The target was an RNA polymerase sigma-70 factor from Bacteroides.

Target sequence: MSQLHQDEWIITQLTTNFNEGFRLMFLAYYAPLKRIAGRIVGSDFAEDAVQDIFTKIWTNRICFGNISSLKSYLYTSIQNQCLNVLRKNGLLENYKEALQNGHWEESILDEEVFIRLYEAIDRLPEHYREAMIKTLKGESIAKIASSMNATEDMVKAYKRRAKELLKKQLCDITLIYK

Starting minibinder: MSLLDFVREAVGPFGFSEAEELLREIDEAYRDYERAVASGEDVDEAEERFARRVLRLMIRHIVRVIQ

The two are predicted to dock like this:
Amino acid sequence: MSQLHQDEWIITQLTTNFNEGFRLMFLAYYAPLKRIAGRIVGSDFAEDAVQDIFTKIWTNRICFGNISSLKSYLYTSIQNQCLNVLRKNGLLENYKEALQNGHWEESILDEEVFIRLYEAIDRLPEHYREAMIKTLKGESIAKIASSMNATEDMVKAYKRRAKELLKKQLCDITLIYK
Amino acid sequence: MSLLDFVREAVGPFGFSEAEELLREIDEAYRDYERAVASGEDVDEAEERFARRVLRLMIRHIVRVIQ
Repeated sequence: MSQLHQDEWIITQLTTNFNEGFRLMFLAYYAPLKRIAGRIVGSDFAEDAVQDIFTKIWTNRICFGNISSLKSYLYTSIQNQCLNVLRKNGLLENYKEALQNGHWEESILDEEVFIRLYEAIDRLPEHYREAMIKTLKGESIAKIASSMNATEDMVKAYKRRAKELLKKQLCDITLIYK
Repeated sequence: MSLLDFVREAVGPFGFSEAEELLREIDEAYRDYERAVASGEDVDEAEERFARRVLRLMIRHIVRVIQ
């Protein structure tokens, strides 16, 4: 089975049979992630760093729309988790070195993340979409209310509902980019 | 298409025209780009680094608003 077919099967299983999808994802990515973590935090801490990533996926039932999103989550998460481990354990020199040595590959993954954010917002119902776009532009609630011919309380309700809808679709992204 | 072209087109849908903090951060990134080129860094490398920083700033801005 080619790597492409294996990755597509993992994505399908995470959506339709999470326990099996999780098992397949773990088997495919545990060793590569442990190798990456070992380079950053050393072998003594690498296991804990990787286990924390998979515990988070399990607990939150994190799903992915495609292999690019899955890889983005895993590799960004392990880098962030390793930095936290270094900081927590007083390994300042390792922390400085990890920041300098560029284990952070973000460009391709960030493009996929931005596309997902755009598409999720574009799919919002009209009033929710309008309120969210104007908030992203930086407009005050008063200005948004005026332009939508609505009260400020209505705008707050639109924003709250929009955020609820977006969080459901983008849970993995909000966990990474806090 | 280059990363800068992607970022340029991505700004259009949202139009962050009044997101003052985001715009300030982008201006800072642009000043860093200008200094890098003035100091002799390869223009393509400096441009790619600028575009990548802007893309990350836009993503973080959107995520902050969603939260």

All structures and binding effects described here were computed, not measured.

Scoring the first mutant, A10S with E18R and H61R, suggested much poorer binding. The binder's E18 had formed a salt bridge with target K143. Arginine kept the backbone hydrogen bond to target K137 but set a positive charge beside K143, a plausible penalty. S10 still touched target F114, R61 hydrogen-bonded to the backbone of target T135 as well as L136, and the binder shifted. The starting design remained the running best.

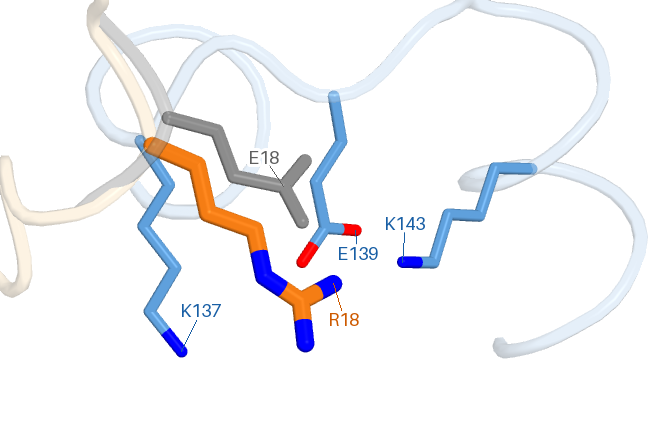
E18R near target K137, E139 and K143, with the old side chain gray, the new one orange and target residues blue. Dashes in these pictures mark polar contacts in a single prediction; only those that persist from model to model count as bonds in the text.

The A10I, A19Q, M58V, V65H mutant was predicted to be a far weaker binder than the running best. A10 and M58 had rested on target F114, V65 on target T135 and L136, and the backbone of A19 had bonded to target K137. Larger side chains at 10 and 65 may have crowded the interface, but no reliable complex emerged to show this.

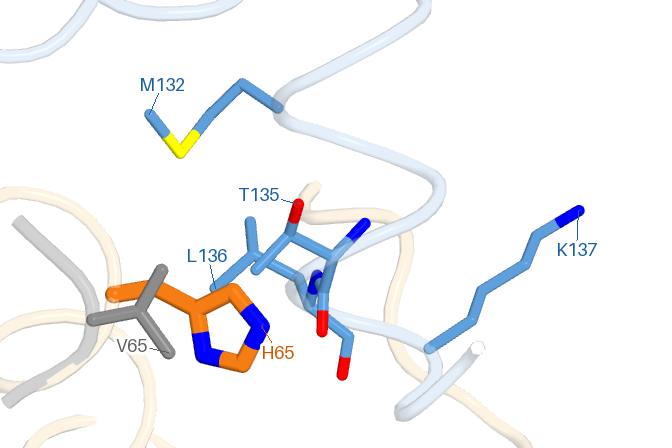
V65H, overlaid on the earlier complex, with target M132, T135, L136 and K137.

Predicted binding after A19V, L55W and R56Q was weaker. V19 lost the backbone bond to target K137, and Q56 traded a salt bridge with target E106 for a hydrogen bond to D110. The bulkier W55 kept leucine's partners, target D110, E111 and F114. In the binder's first helix, L3 and F6 both lost target E111, and F6 also lost F114.

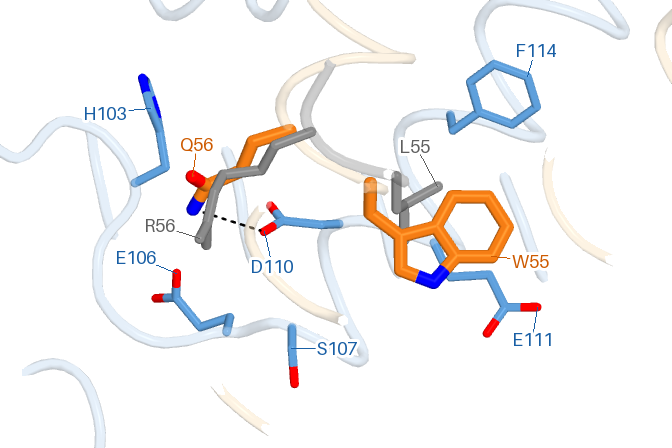
L55W and R56Q with target E106, D110, E111 and F114.

Against the target, the F14E, V65E mutant performed far worse in the prediction and found no credible binding position. The loop residue F14 had lain against target F114, Y118, I121 and L136, and V65 had also touched L136. Burying carboxylates on such a nonpolar surface would probably be costly.

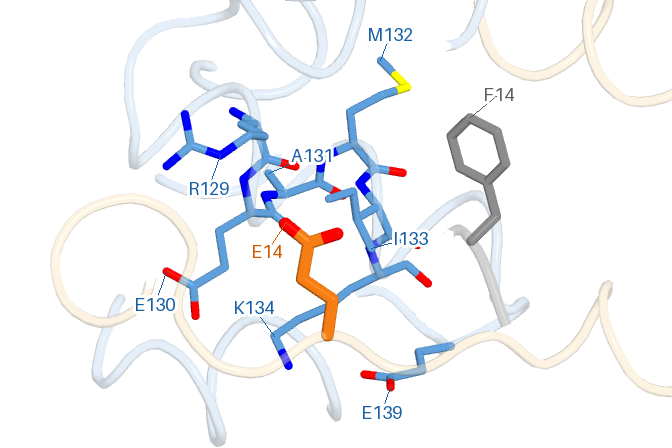
F14E, overlaid on the earlier complex, with target R129 through K134 and E139.

The mutant combining L3H, F16Y, E18R and Q67E showed a large loss in computed affinity. R18 again gave up the salt bridge to target K143. Y16 stayed on target L136, and E67 gained a hydrogen bond to target K167. In the shifted complex, however, H3 had no lasting partner, and the binder's F6 left target E111, F114 and I115.

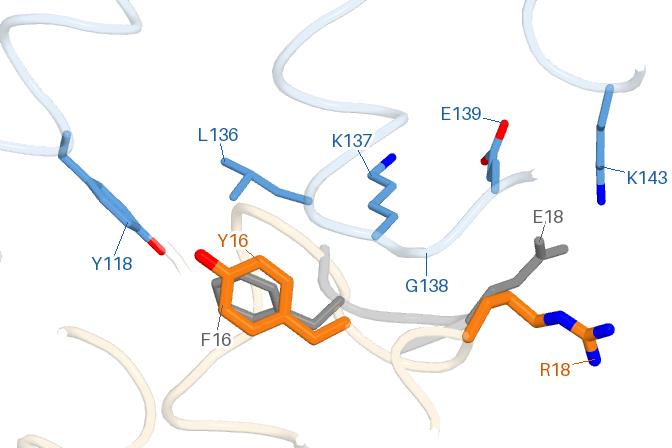
E18R and F16Y with target L136, K137, G138 and K143.

L3K, F6Q and I59L were worth a look, because together they impaired modelled binding. K3 lost target E111, and the polar Q6 kept none of the aromatic ring's contacts. L59 retained target D110, V113, F114 and Y177 but lost L117. The binder moved and picked up contacts with target K71, Y75 and T76, which apparently did not compensate.

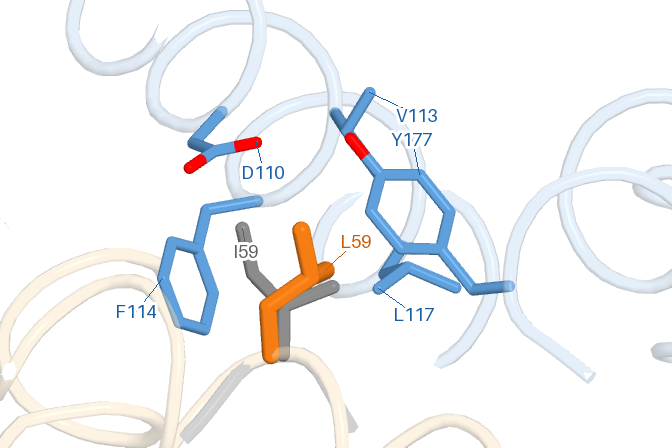
I59L with target D110, V113, F114, L117 and Y177.

Scoring F14T, S17T, I59F and V63A suggested much poorer binding, with no dependable placement of the binder. Threonine offered less nonpolar surface than F14, and alanine less than V63, which had touched target T174 and Y177. A ring may also have been too large for the space I59 filled. S17 had only grazed target K137.

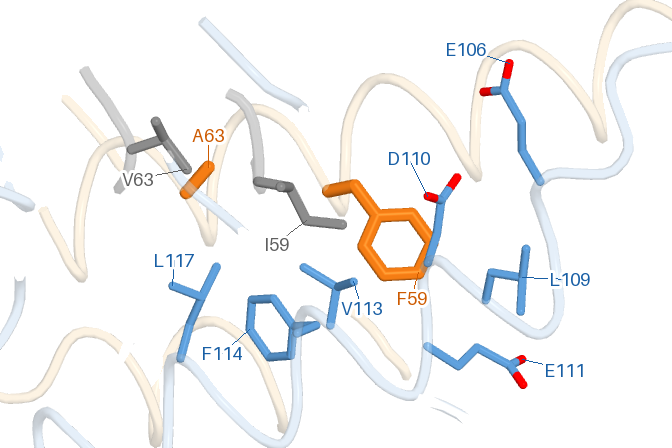
I59F and V63A, overlaid on the earlier complex, with target D110, V113, F114 and L117.

The F6L, A10G, F14Q, G15R mutant was modelled as a weaker binder than the running best. Positions 6, 10 and 14 had all met target F114, and none of their replacements held a steady contact. R15 only brushed target K137. The binder shifted, and a new salt bridge from its E48 to target R39 seemingly could not make up for the lost packing.

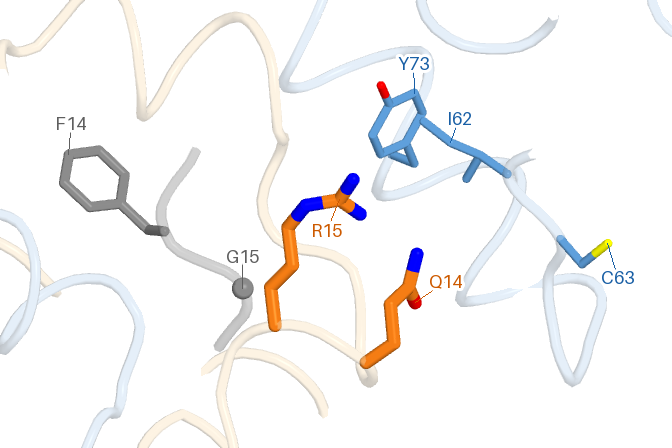
F14Q and G15R with target I62, C63 and Y73.

Binding after D5E and G15D was predicted to be stronger. Position 5 stayed clear of the target with either acid. G15 had also lacked a partner, but aspartate lay against target K137 and formed a salt bridge with it, while the binder's E18 gained contact with the same lysine. This charge pairing was the likelier source of the gain, although neither replacement was tested alone. Both were carried forward in the new running best.

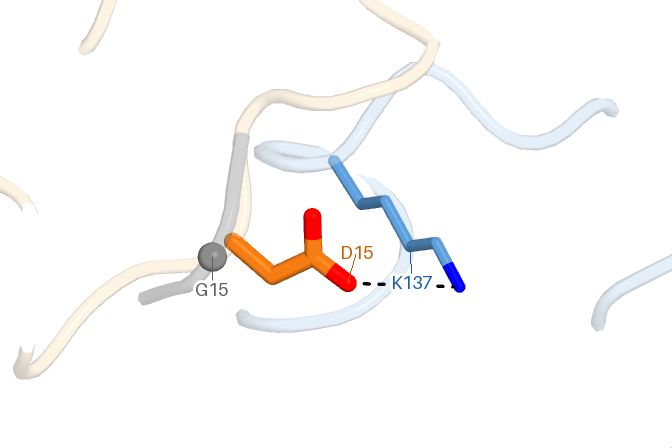
G15D with target K137.

Against the target, the P13A, F14I, M58I mutant performed better than the running best in the calculation. A13 kept proline's contact with target Y118, and I58 kept methionine's with F114. I14 lost target I121 but, being nonpolar, still suited F114, Y118 and L136. The binder's D15 gained a backbone hydrogen bond to target K137, perhaps because alanine, which favors helices more than proline does, let the adjoining loop settle differently. All three replacements joined the running best.

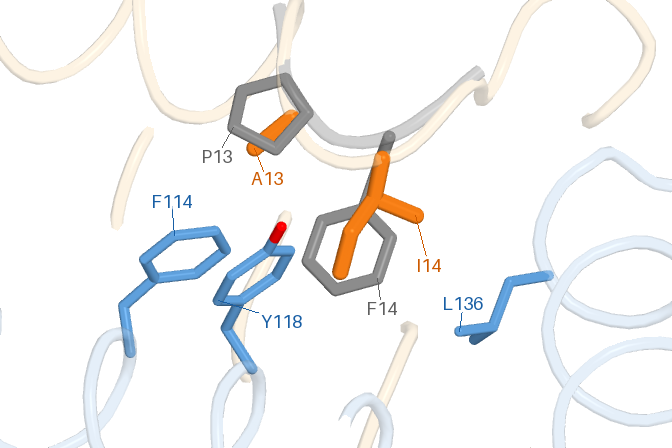
F14I and P13A with target F114, Y118 and L136.

The E18M, I59P mutant suffered a large loss in predicted affinity and gave no trustworthy complex. Methionine could not supply the charge that had paired with target K143. Proline, lacking a backbone NH, probably distorted the binder's third helix just where I59 had met target V113, F114 and L117.

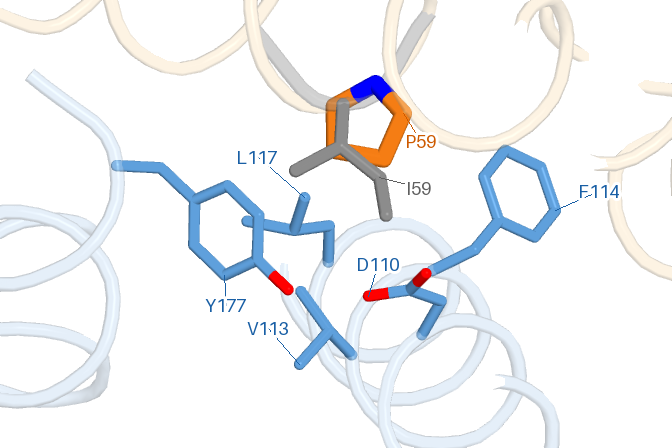
I59P, overlaid on the earlier complex, with target V113, F114, L117 and Y177.

E18K, R60K, I62V and I66R were instructive because together they severely impaired predicted binding. No convincing complex formed, so the reasons could only be inferred. K18 reversed the charge facing target K143, V62 shortened a side chain that had met target F114, L117 and L136, and R66 put a charge where isoleucine had touched target L166. R60 had made no steady contact.

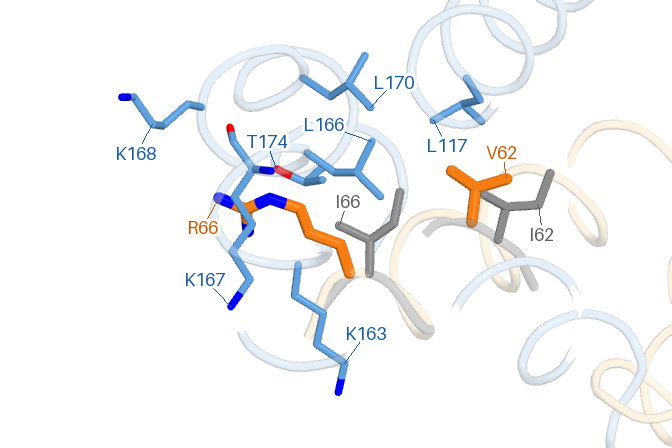
I66R and I62V, overlaid on the earlier complex, with target L117, K163, L166 and K167.

Scoring I14Y, D15E, S17Q and R56M suggested much poorer binding. Y14 kept isoleucine's three partners, and position 17 remained peripheral. E15 preserved the negative charge yet lost both the salt bridge and the backbone bond to target K137, so side-chain length may have mattered. M56 lost the salt bridge that arginine by then made with target D110. The binder shifted, and its F16 came off target L136.

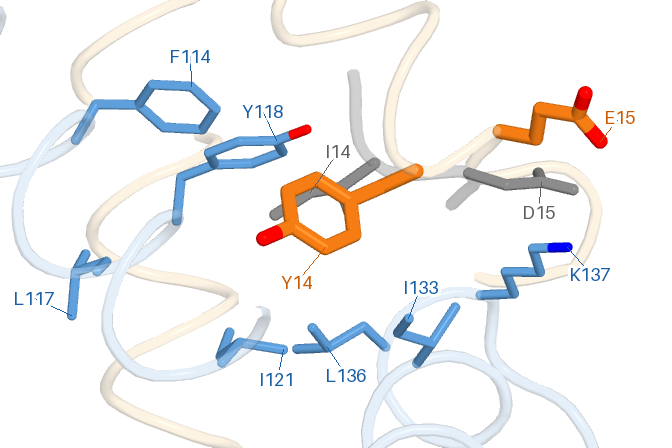
I14Y and D15E with target F114, Y118, L136 and K137.

The M1F, A10V, E18Y, I59P mutant was expected to bind far more weakly than the running best, and it could not be placed reliably. It again removed the acid at 18 and put proline into the third helix. It also enlarged A10, which had sat against target F114, while M1 had lacked a steady partner.

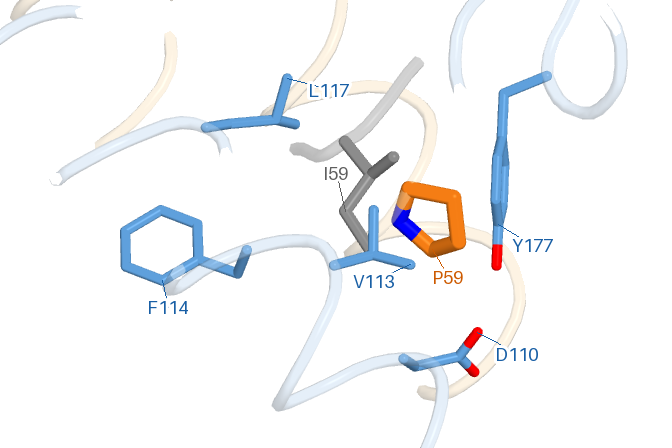
I59P, overlaid on the earlier complex, with target D110, V113, F114 and L117.

Computed binding after F6A, A10G, V63L and R64A was much weaker. A6 lost all the ring's contacts, and G10 hardly reached target F114. L63 exchanged target T174 for I173 while keeping Y177, and A64 gave up only a glancing contact with target K178. As the binder shifted, its I14 left target F114 and Y118, suggesting that the first helix had helped hold the loop in place.

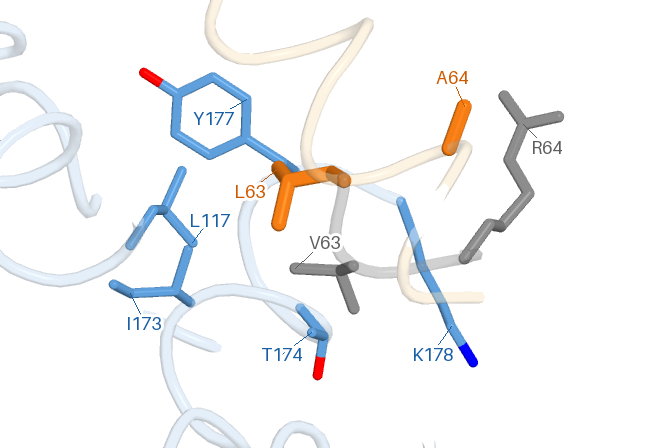
V63L and R64A with target I173, T174, Y177 and K178.

Against the target, the L3H, V11Y, I14F, R60K mutant was predicted to perform better than the running best. L3 had touched only target E111, whereas H3 hydrogen-bonded to it and also reached target R39 and S107. Histidine had made no such contacts in the earlier, shifted mutant, so its value seemed to depend on context. The restored F14 regained target I121. Y11 made no steady contact, and K60 only skimmed target Y177. Positions 3 and 14 offered the likeliest explanation, and all four replacements were kept.

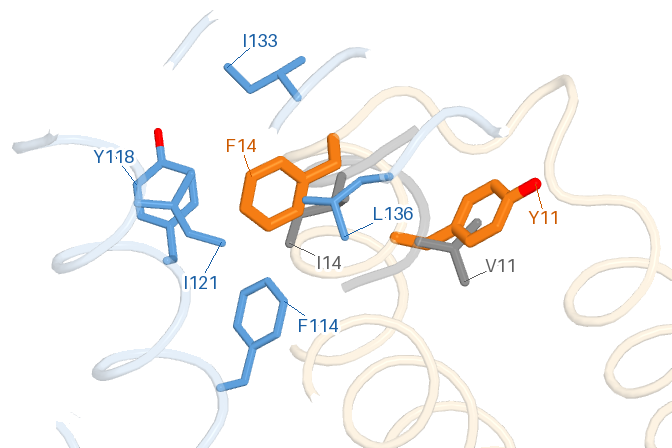
I14F and V11Y with target F114, Y118, I121 and L136.

This mutant was the best overall, with a confidently modelled interface and far better predicted binding than the start. It carried L3H, D5E, V11Y, P13A, G15D, M58I and R60K.

Final sequence: MSHLEFVREAYGAFDFSEAEELLREIDEAYRDYERAVASGEDVDEAEERFARRVLRLIIKHIVRVIQ

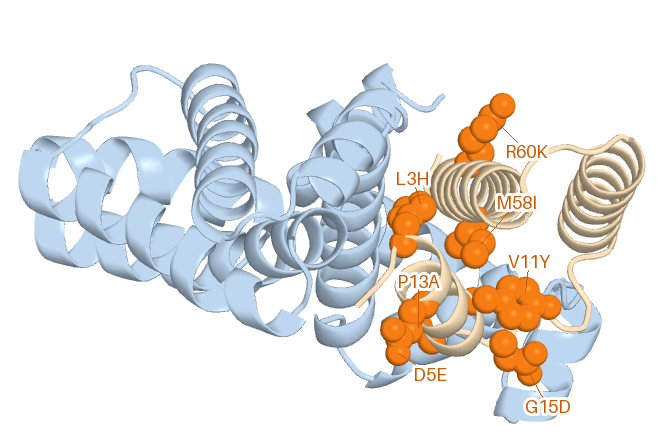
The final complex, with the target pale blue, the binder pale orange and side chains that differ from the start as orange spheres.

The predictions favored nonpolar cover for the target surface around F114, L117, Y118 and L136. The binder supplied it with phenylalanine at 6 and 16, a small alanine at 10, phenylalanine or isoleucine at 14, and aliphatic side chains at 55, 58, 59, 62 and 65, extended toward the target's C-terminal end by V63 and I66. Around this core, they favored matched polar partners: aspartate at 15 for target K137, glutamate at 18 for K143, arginine at 56 for E106 and D110, and histidine at 3 for E111, together with backbone hydrogen bonds from the loop to K137. They disfavored losing the ring at 6, small polar or charged residues in the core, a positive charge at 18 and proline at 59. Because every mutant combined replacements, these preferences remained inferences from groups of changes.